# Designing a minibinder against MntR

MntR is a bacterial transcriptional regulator that senses manganese. The site considered here is mostly helical, with a stretch of phenylalanine, leucine and methionine side chains bordered by charged residues.

Target sequence: MRLKEIPLSESHEDYLEIILDLEKTHKVARVKDIAERMGVQPAAVTGALKTLGVKRLIHYAPYRFITLTEKGTRIAREITRRHDILKDFLLRVLQVDAQRAEAAACRMEHAMDAQTIDKLLKFIKFIDNCPRTGSDWVQAFLNYCATDTKNPADCLSCLETCRHQYDGRDRTG

The starting binder has 64 residues, arranged as an N-terminal loop and two linked helices.

Starting sequence: HRRRFRSDDDAEDDEEIIAKLELLLEFILRRAASSSDEELRELLEDFADFLREMIEMVRRMMAQ

In silico complex, binder last:
Amino acid sequence: MRLKEIPLSESHEDYLEIILDLEKTHKVARVKDIAERMGVQPAAVTGALKTLGVKRLIHYAPYRFITLTEKGTRIAREITRRHDILKDFLLRVLQVDAQRAEAAACRMEHAMDAQTIDKLLKFIKFIDNCPRTGSDWVQAFLNYCATDTKNPADCLSCLETCRHQYDGRDRTG
Amino acid sequence: HRRRFRSDDDAEDDEEIIAKLELLLEFILRRAASSSDEELRELLEDFADFLREMIEMVRRMMAQ
């Protein structure tokens, strides 16, 4: 595949993400709806769509609806995955409110590659599979932030227990 | 509802996010230092490296 040397811009990644969402919610993506979501004029959208069409990431032709190709869908799904993982981290672990978490995830999703996102997801899954639950782990972190009298033995014991459960699942398949 | 040029609200949000990331980083590093399990320590140190990357990314976003 010849695109490995010409990476997508952050703007083009946003277009793919928006087109995917519009396909799910409205069955089709229209230039008007894309322009509204991007906060740009329709002329800018048309230019981006031509580029994405040349890159074979969308089907873009006169008298046809805008849809993602298989490759375009895979890229859009990855950007959406990064967005959702970042938003969840901001909401649950950092306790950022929903609107601010959404805005921050939008800003951050383009700066992280798949390997970095996989590290974050691994940590979130570790928290979720802890025997004390994710909320207990979050509460332990919040208590740490609020006081100088922290009990590292309690946190260490919980983390070691969660690690054993995680390893066991991988080995038993 | 996409991000536009930086506003005072974005700067305050980013400062709060950095502060929370720095506290989480400290929490993780303390747990890694006290762990006798090498695999657990490596996982926590990898996450600490990730948190440092996030802090730097947010700082760069604030500078734009």

All structures and binding outcomes described here come from a model, and none has been measured. Each variant is compared with the parent sequence, the best design up to that point. Changes always refer to the binder.

## 1. Ile17Val/Leu24Glu/Met61Ile

What happens when three hydrophobic contact residues change, one to an acid?

Prediction: The variant falls far behind, and the parent sequence stays. In the parent, Ile17 meets target Leu90 and Met108, Leu24 meets target Phe89 and Phe141, and Met61 meets target Arg107 and Met108. The variant cannot be placed reliably on MntR, so there are no new contacts to explain the drop.

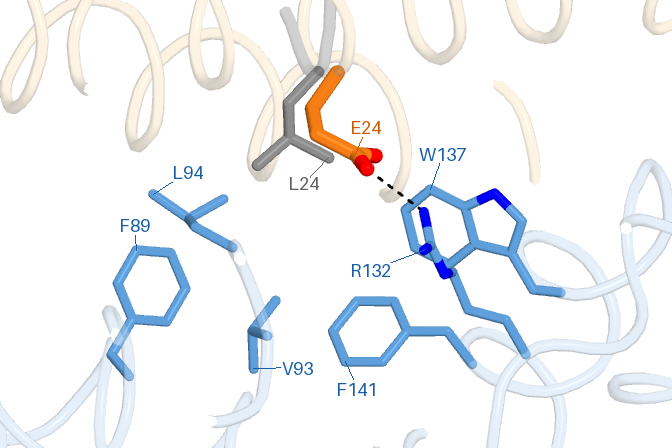
Leu24Glu near target Phe89 and Phe141, with the old side chain gray, the new one orange and target residues blue. The close-ups each come from a single predicted structure, whose polar contacts are dashed; the text follows the consensus of the predictions, so the two can differ.

## 2. Asp14Ser/Arg31Gln

How does the first helix respond to losing two charges?

Prediction: The pair is predicted to be harmless, but is not kept. Binder Ser14 only grazes target Arg107, where aspartate forms a salt bridge. Gln31 rests on target Trp137 instead of Pro152, Cys155 and Leu159, suggesting that position 31 has alternative partners.

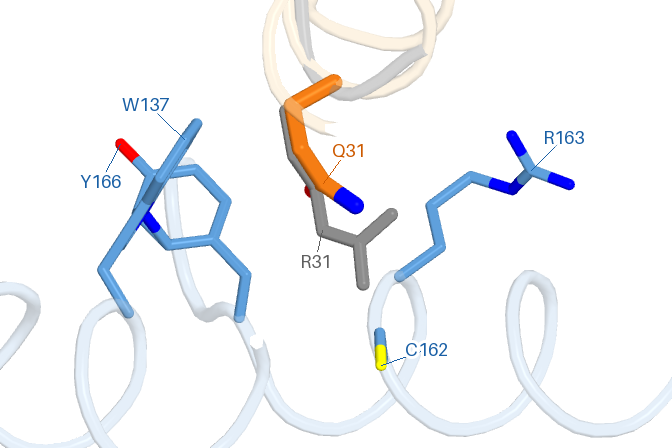
Arg31Gln near target Trp137 and Arg163, with the old binder laid onto the new pose.

## 3. Phe27Lys/Ser36Val/Asp37Gln

What follows from exchanging a ring for lysine and altering the connecting loop?

Prediction: The ranking hardly moves, so the parent stays. Phe27 touches target Trp137, Phe141, Tyr144 and Cys155; lysine keeps only Tyr144, adding a hydrogen bond to its backbone. Gln37 gives up the salt bridge to target Arg163, and position 36 has no lasting partner either way. The contacts do not explain why these losses cost so little.

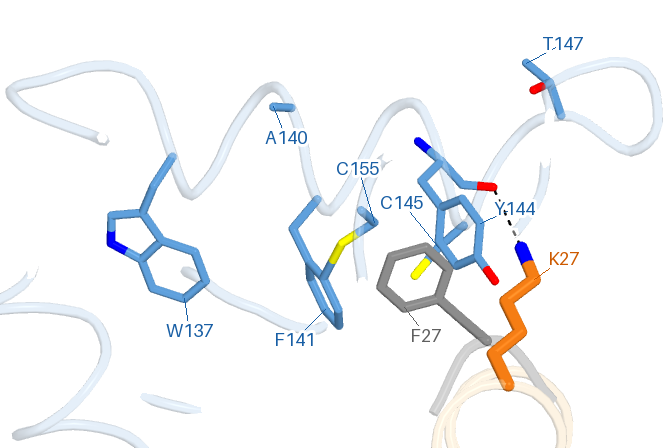
Phe27Lys among target Trp137, Phe141 and Tyr144.

## 4. Arg2Tyr/Ile17Val

Does an aromatic residue near the N-terminus, with a shorter side chain at 17, matter?

Prediction: This variant ranks level with the parent and is set aside. Arg2 only brushes target Cys106, whereas tyrosine lies against target Met38. Val17, one carbon smaller than isoleucine, keeps target Leu90 but loses Met108. The gain and loss may cancel, or both may be minor.

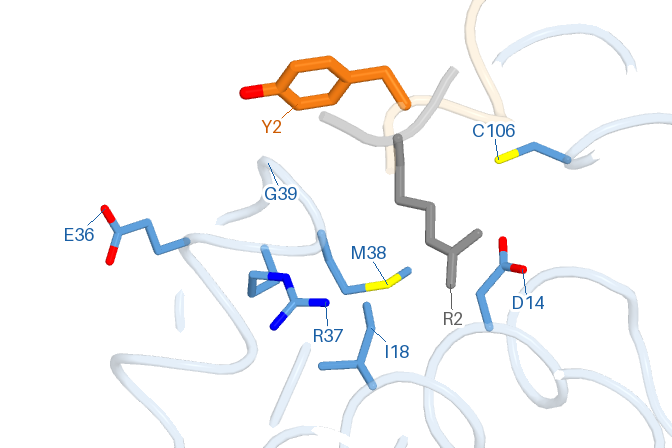
Arg2Tyr near target Ile18, Met38 and Cys106.

## 5. Lys20Phe/Leu43Val/Leu51Ile

How does the binder fare with a new ring and two beta-branched residues?

Prediction: It ranks far lower, and the changes are dropped. In the parent, Lys20 lies along target Leu94 and hydrogen-bonds to its backbone, Leu43 touches target Lys122 and Phe126, and Leu51 scarcely reaches target Phe89. No dependable arrangement emerges for the variant. Phenylalanine cannot make lysine's hydrogen bond, and beta-branched residues suit helices less well than leucine, so either could contribute.

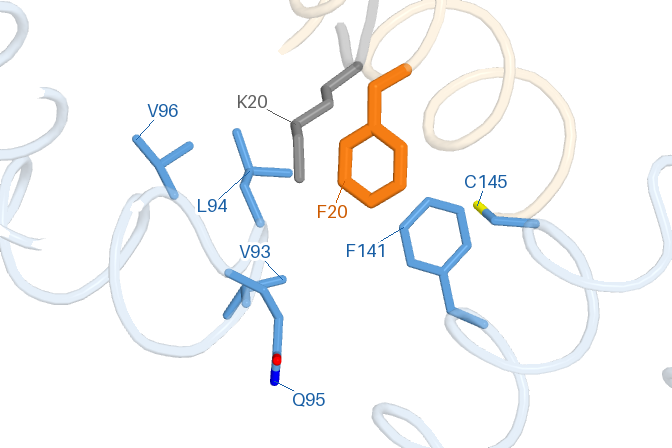
Lys20Phe beside target Leu94, Gln95 and Val96.

## 6. Asp14Gln/Glu16Trp/Ile28Phe

What is the effect of less acid and more bulk on the first helix?

Prediction: The set is predicted to be harmful and is discarded. Binder Gln14 loses the salt bridge to target Arg107, and Trp16 trades the one to target Arg100 for packing against Val96 and Arg100. Phe28 keeps isoleucine's partners, target Phe123 and Trp137. The binder shifts and Lys20 loses its hydrogen bond, so weakened polar anchoring is a plausible cause.

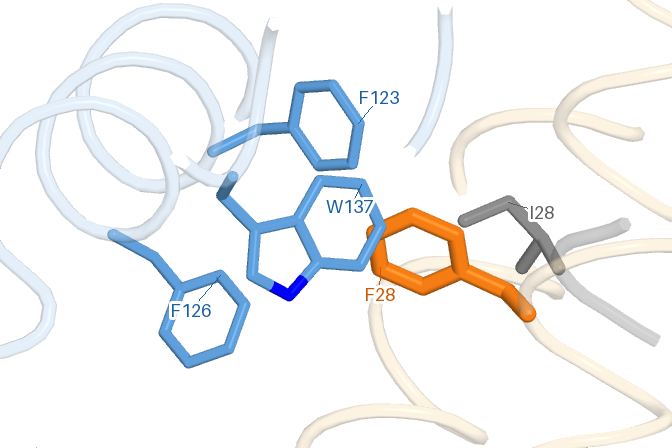
Ile28Phe with target Phe123, Phe126 and Trp137.

## 7. Leu23Gly/Arg30Lys

What if one side chain is removed and a basic one is shortened?

Prediction: The variant comes out about even, leaving the parent in place. Position 23 loses its contact with target Cys145, and position 30 its hydrogen bond to target Tyr144. These contacts may be dispensable, or a new salt bridge from binder Asp49 to target Lys119 may compensate.

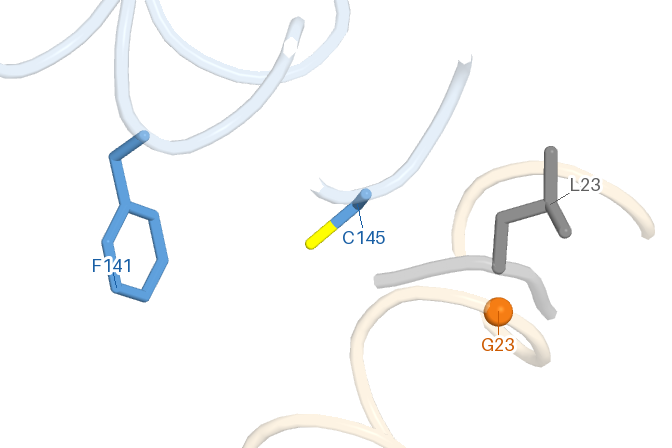
Leu23Gly near target Phe141 and Cys145.

## 8. Asp13Glu/Asp37Glu

Does the length of two acidic side chains make a difference?

Prediction: Lengthening them is predicted to be harmless, and the parent stays. Glu13 still lies against target Arg100 but moves its salt bridge from that residue to Arg107. Glu37 pairs with target Arg163 as aspartate does. Flexible arginines can probably accommodate either length.

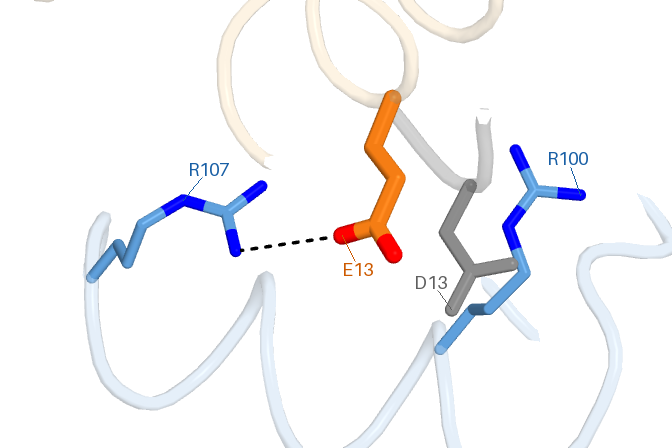
Asp13Glu with target Arg100 and Arg107.

## 9. Arg2Pro/Asp13Leu/Glu45Arg

What happens when two charged residues turn nonpolar and a third reverses charge?

Prediction: The variant comes out ahead and becomes the parent sequence. Where Arg2 grazes target Cys106, Pro2 nestles against target Ile18 and Met38, and the backbone of binder His1 gains hydrogen bonds to target Asp14, Glu17 and Glu109. Proline's rigid ring may help settle the terminus there.

Leu13 gives up the salt bridge to target Arg100 but still packs against it and adds Ala104, a suitable partner for a nonpolar side chain. Position 45 has no steady partner before or after. No single change can be given the credit.

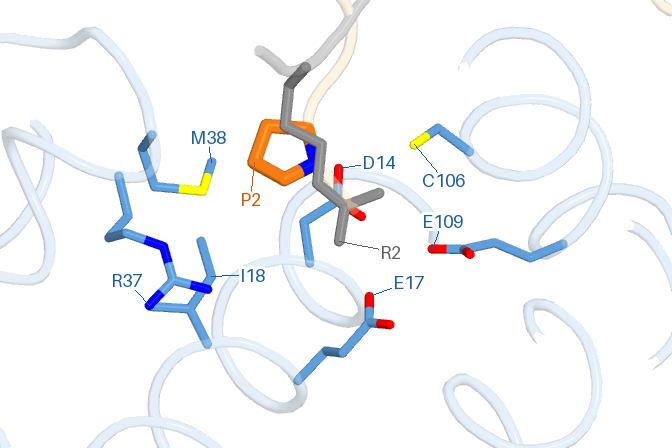
Arg2Pro near target Asp14, Glu17, Ile18 and Met38.

## 10. Arg3His/Glu53Asp

How do a weaker base in the terminal loop and a shorter acid on the second helix compare?

Prediction: They rank about the same and are not adopted. His3 keeps the contact with target Arg107 without arginine's like-charge repulsion, while Asp53 loses the salt bridge to target Lys119. The two effects may offset each other, though the binder also shifts.

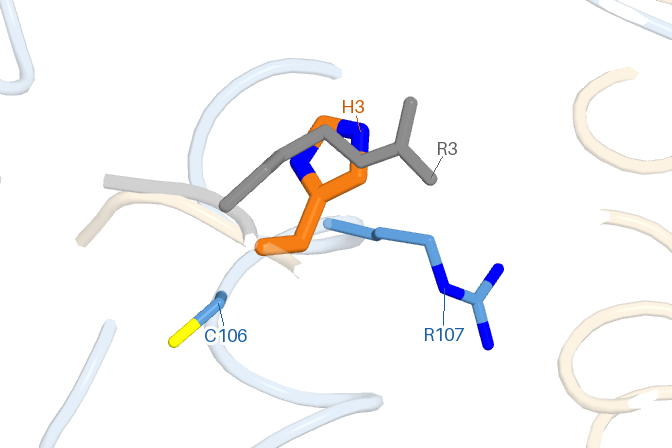
Arg3His beside target Cys106 and Arg107.

## 11. Arg30Glu/Met61Ile

What comes of a charge reversal at 30 and a branched side chain at 61?

Prediction: Neither variant nor parent pulls ahead, so the parent stays. Glu30 hydrogen-bonds to target Tyr144, whereas Arg30 in this parent has no steady partner. Ile61 holds target Met108 but loses Arg107. As in variant 7, bonding to Tyr144 seems to count for little.

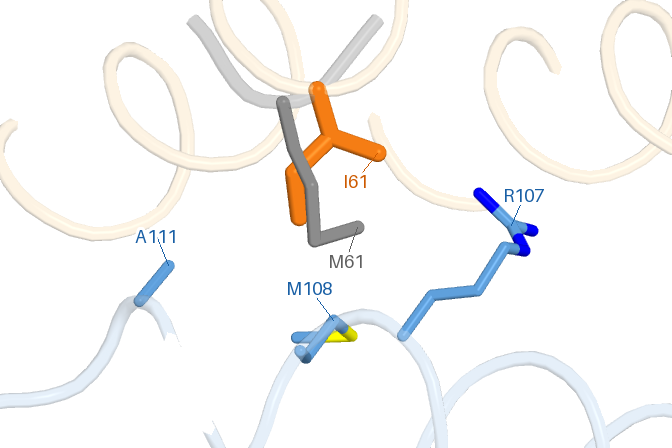
Met61Ile with target Arg107, Met108 and Ala111.

## 12. Phe5Pro/Arg31Gln/Met61Ile

Does Ile61 behave differently alongside other changes?

Prediction: The ranking is essentially unchanged, and nothing is carried forward. Ile61 now touches target Ala111 as well as methionine's partners, Arg107 and Met108. Gln31 keeps target Leu159, loses Cys155 and hydrogen-bonds to the Leu156 backbone. Position 5 makes no lasting contact. Either nonpolar residue appears adequate at 61.

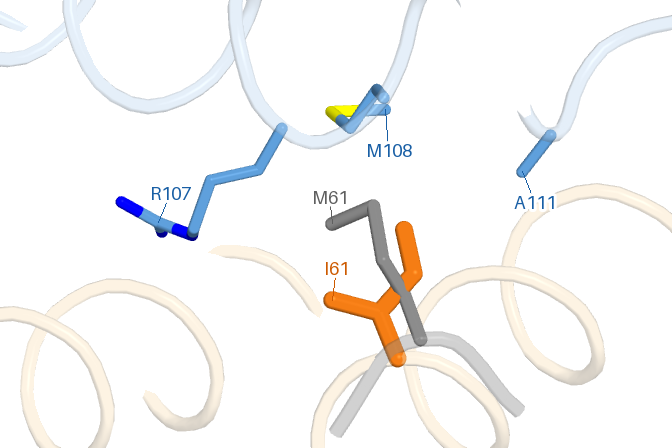
Met61Ile near target Arg107, Met108 and Ala111.

## 13. Glu22Gln/Phe50Met

What results from neutralizing an acid and exchanging a ring for a flexible chain?

Prediction: The pair is predicted to be helpful, and this variant becomes the parent sequence. Met50 keeps phenylalanine's partners, target Lys119, Leu120 and Phe123, while nearby binder Met54 gains target Leu120. Methionine's flexibility may let this part of the helix fit more closely. Position 22 has no steady target contact in either form, but removing its charge could also contribute.

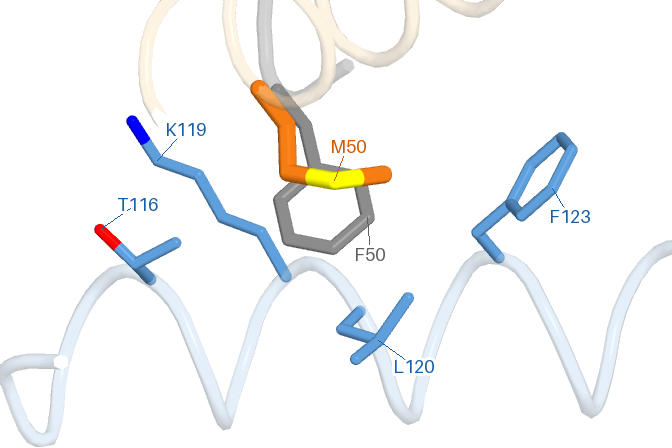
Phe50Met among target Thr116, Lys119, Leu120 and Phe123.

## 14. Ile17Phe/Met50Tyr/Met54Val

What does redistributing bulk across the hydrophobic face do?

Prediction: It puts the variant far behind, and the parent stays. Phe17 adds target Ala104 and Met108 to its Leu90 contact. However, Tyr50 loses target Leu120 and Phe123, and Val54 only skims target Met108 and Met112, whereas Met54 packs against Phe89, Met112 and Leu120. The binder shifts. A rigid, polar-tipped ring and a short valine probably fit this patch less well than two methionines.

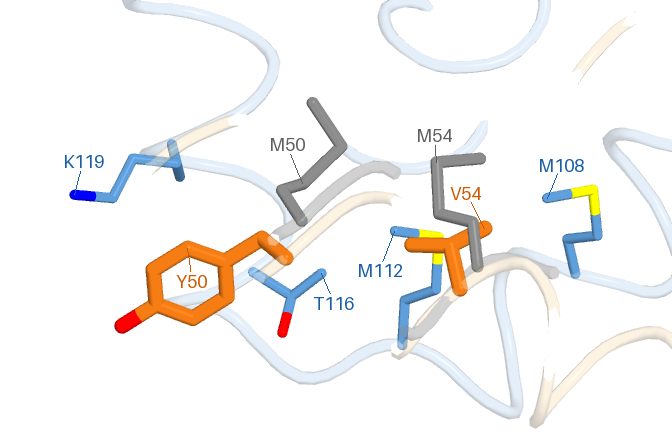
Met50Tyr/Met54Val near target Met108, Met112 and Lys119, with the old binder laid onto the new pose.

## 15. Leu13Gln/Lys20Asn/Phe47Leu

How do two amides and a smaller hydrophobic residue fare?

Prediction: Together they are predicted to be very harmful and are dropped. Gln13 gains hydrogen bonds to target Arg107 and the Arg100 backbone but loses Ala104. The shorter Asn20 still touches target Leu94, without lysine's hydrogen bonds to the Leu94 and Gln95 backbone. Leu47 keeps target Phe123 but loses Lys122 and Phe126. Lost reach at 20 and 47 may outweigh the new bonds.

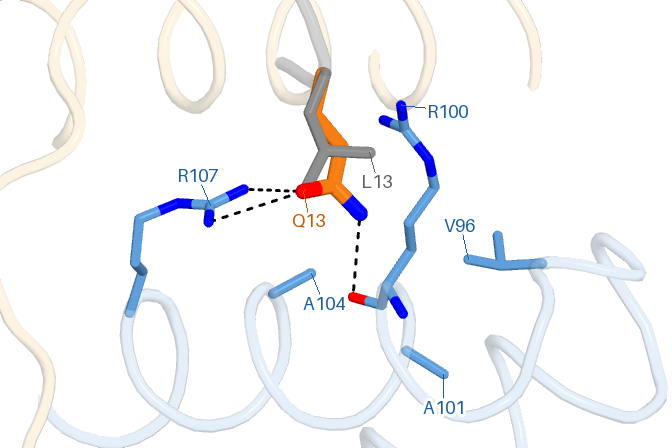
Leu13Gln with target Arg100, Ala104 and Arg107.

## 16. Leu24Glu/Leu43Arg

What happens when two interface leucines become charged?

Prediction: The variant ranks alongside the parent, which is retained. Glu24 leaves target Phe89 and Phe123 to lie against Phe141 and hydrogen-bond to Trp137, which may ease the cost of its charge. Arg43 keeps target Phe126 but loses Arg163. Each change in variant 1 has now been tolerated elsewhere, suggesting that its drop depends on the combination or on its parent.

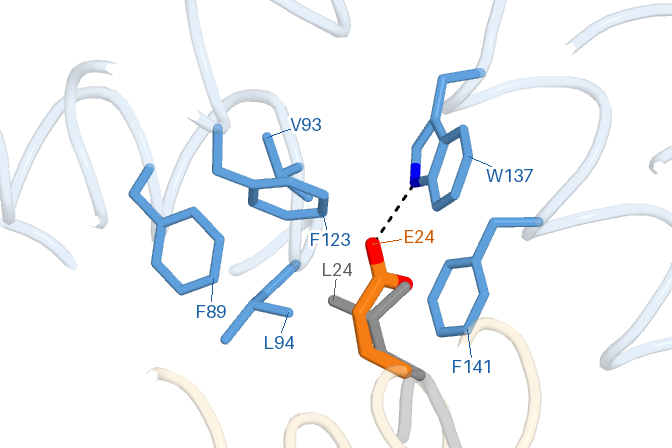
Leu24Glu among target Phe89, Phe123, Trp137 and Phe141.

## 17. Leu13Ile/Glu16Gln/Leu40Phe

What is the effect of two conservative changes and a ring at 40?

Prediction: They are predicted to be harmless, but are not kept. Ile13 retains target Arg100 and loses Ala104, and Gln16 replaces the salt bridge to Arg100 with a hydrogen bond. Phe40 adds target Phe126 to Leu159, Glu160 and Arg163. Small gains and losses may balance.

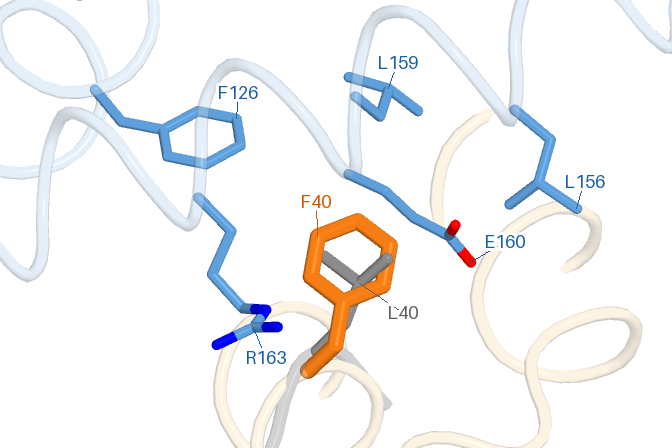
Leu40Phe near target Phe126, Leu159 and Arg163.

## 18. His1Tyr/Leu13Arg/Phe47Ile

How does a different terminal ring fare with a base at 13 and no ring at 47?

Prediction: The variant ranks lower, so the parent stands. Tyr1 preserves the backbone hydrogen bonds but lacks histidine's side-chain bonds to target Glu17, His83 and Glu109. Arg13 adds contact with target Ala103 but brings positive charge close to target Arg107. Ile47, like Leu47, holds only target Phe123. Any of these could contribute.

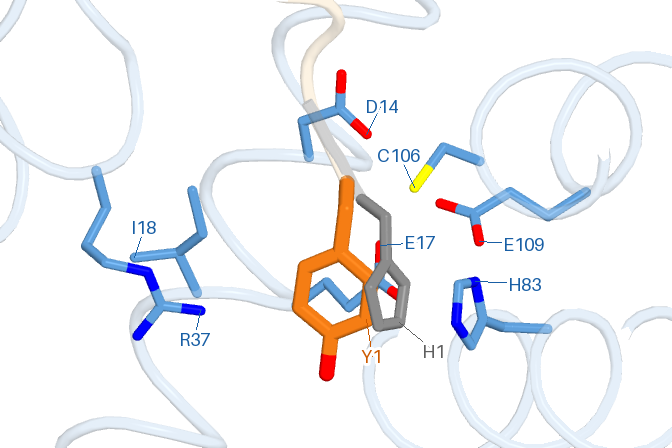
His1Tyr among target Glu17, His83, Cys106 and Glu109.

## 19. Arg3Lys/Arg31Asn

Does replacing two arginines with smaller residues matter?

Prediction: The result is roughly a tie, and the parent stays. Lys3 reproduces arginine's salt bridge to target Glu10 and its contact with target Arg107. Asn31 keeps target Leu159 but loses Cys155, again suggesting that position 31 accepts varied polar residues.

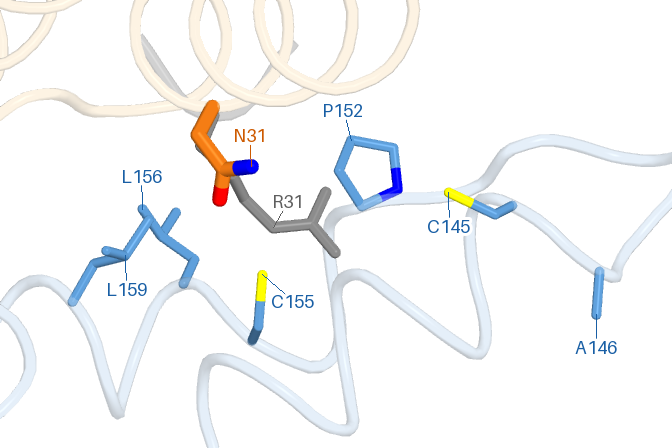
Arg31Asn near target Cys155, Leu156 and Leu159.

## What the predictions favor

The best design is variant 13, which carries Arg2Pro/Asp13Leu/Glu22Gln/Glu45Arg/Phe50Met. It ranks far higher than the start, and its interface is predicted with confidence.

Final sequence: HPRRFRSDDDAELDEEIIAKLQLLLEFILRRAASSSDEELRELLRDFADMLREMIEMVRRMMAQ

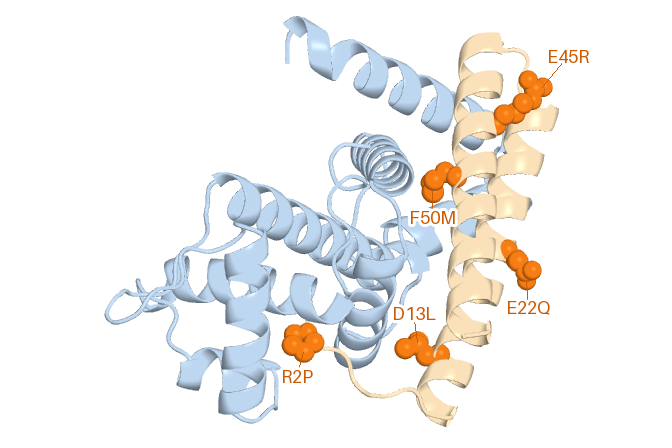
The final complex, with the target pale blue, the binder pale orange and side chains that differ from the start as orange spheres.

The predictions favor a broad nonpolar face. Binder Ile17, Leu21, Leu24 and Ile28 cover target Phe89, Leu90, Leu94 and Phe123. On the second helix, a ring at 47 spans target Lys122, Phe123 and Phe126, while flexible methionines at 50 and 54 meet around target Leu120.

Around that face, the favored design has histidine at 1 bonding to target Glu17, His83 and Glu109, proline at 2 against target Ile18 and Met38, an aliphatic residue at 13 beside target Arg100, and lysine at 20 reaching the target backbone at Leu94 and Gln95. Binder acids pair with target Arg100, Arg107 and Arg163, though individual salt bridges appear expendable. Binder positions 3, 23, 27, 30, 31, 37 and 61 leave room for variation.

The predictions disfavor combinations that shrink Phe47, replace Lys20 or His1, exchange the methionines at 50 and 54 for tyrosine and valine, or remove the binder's acids at 14 and 16 together. Each warning comes from several simultaneous changes, so the part played by any one residue remains an inference.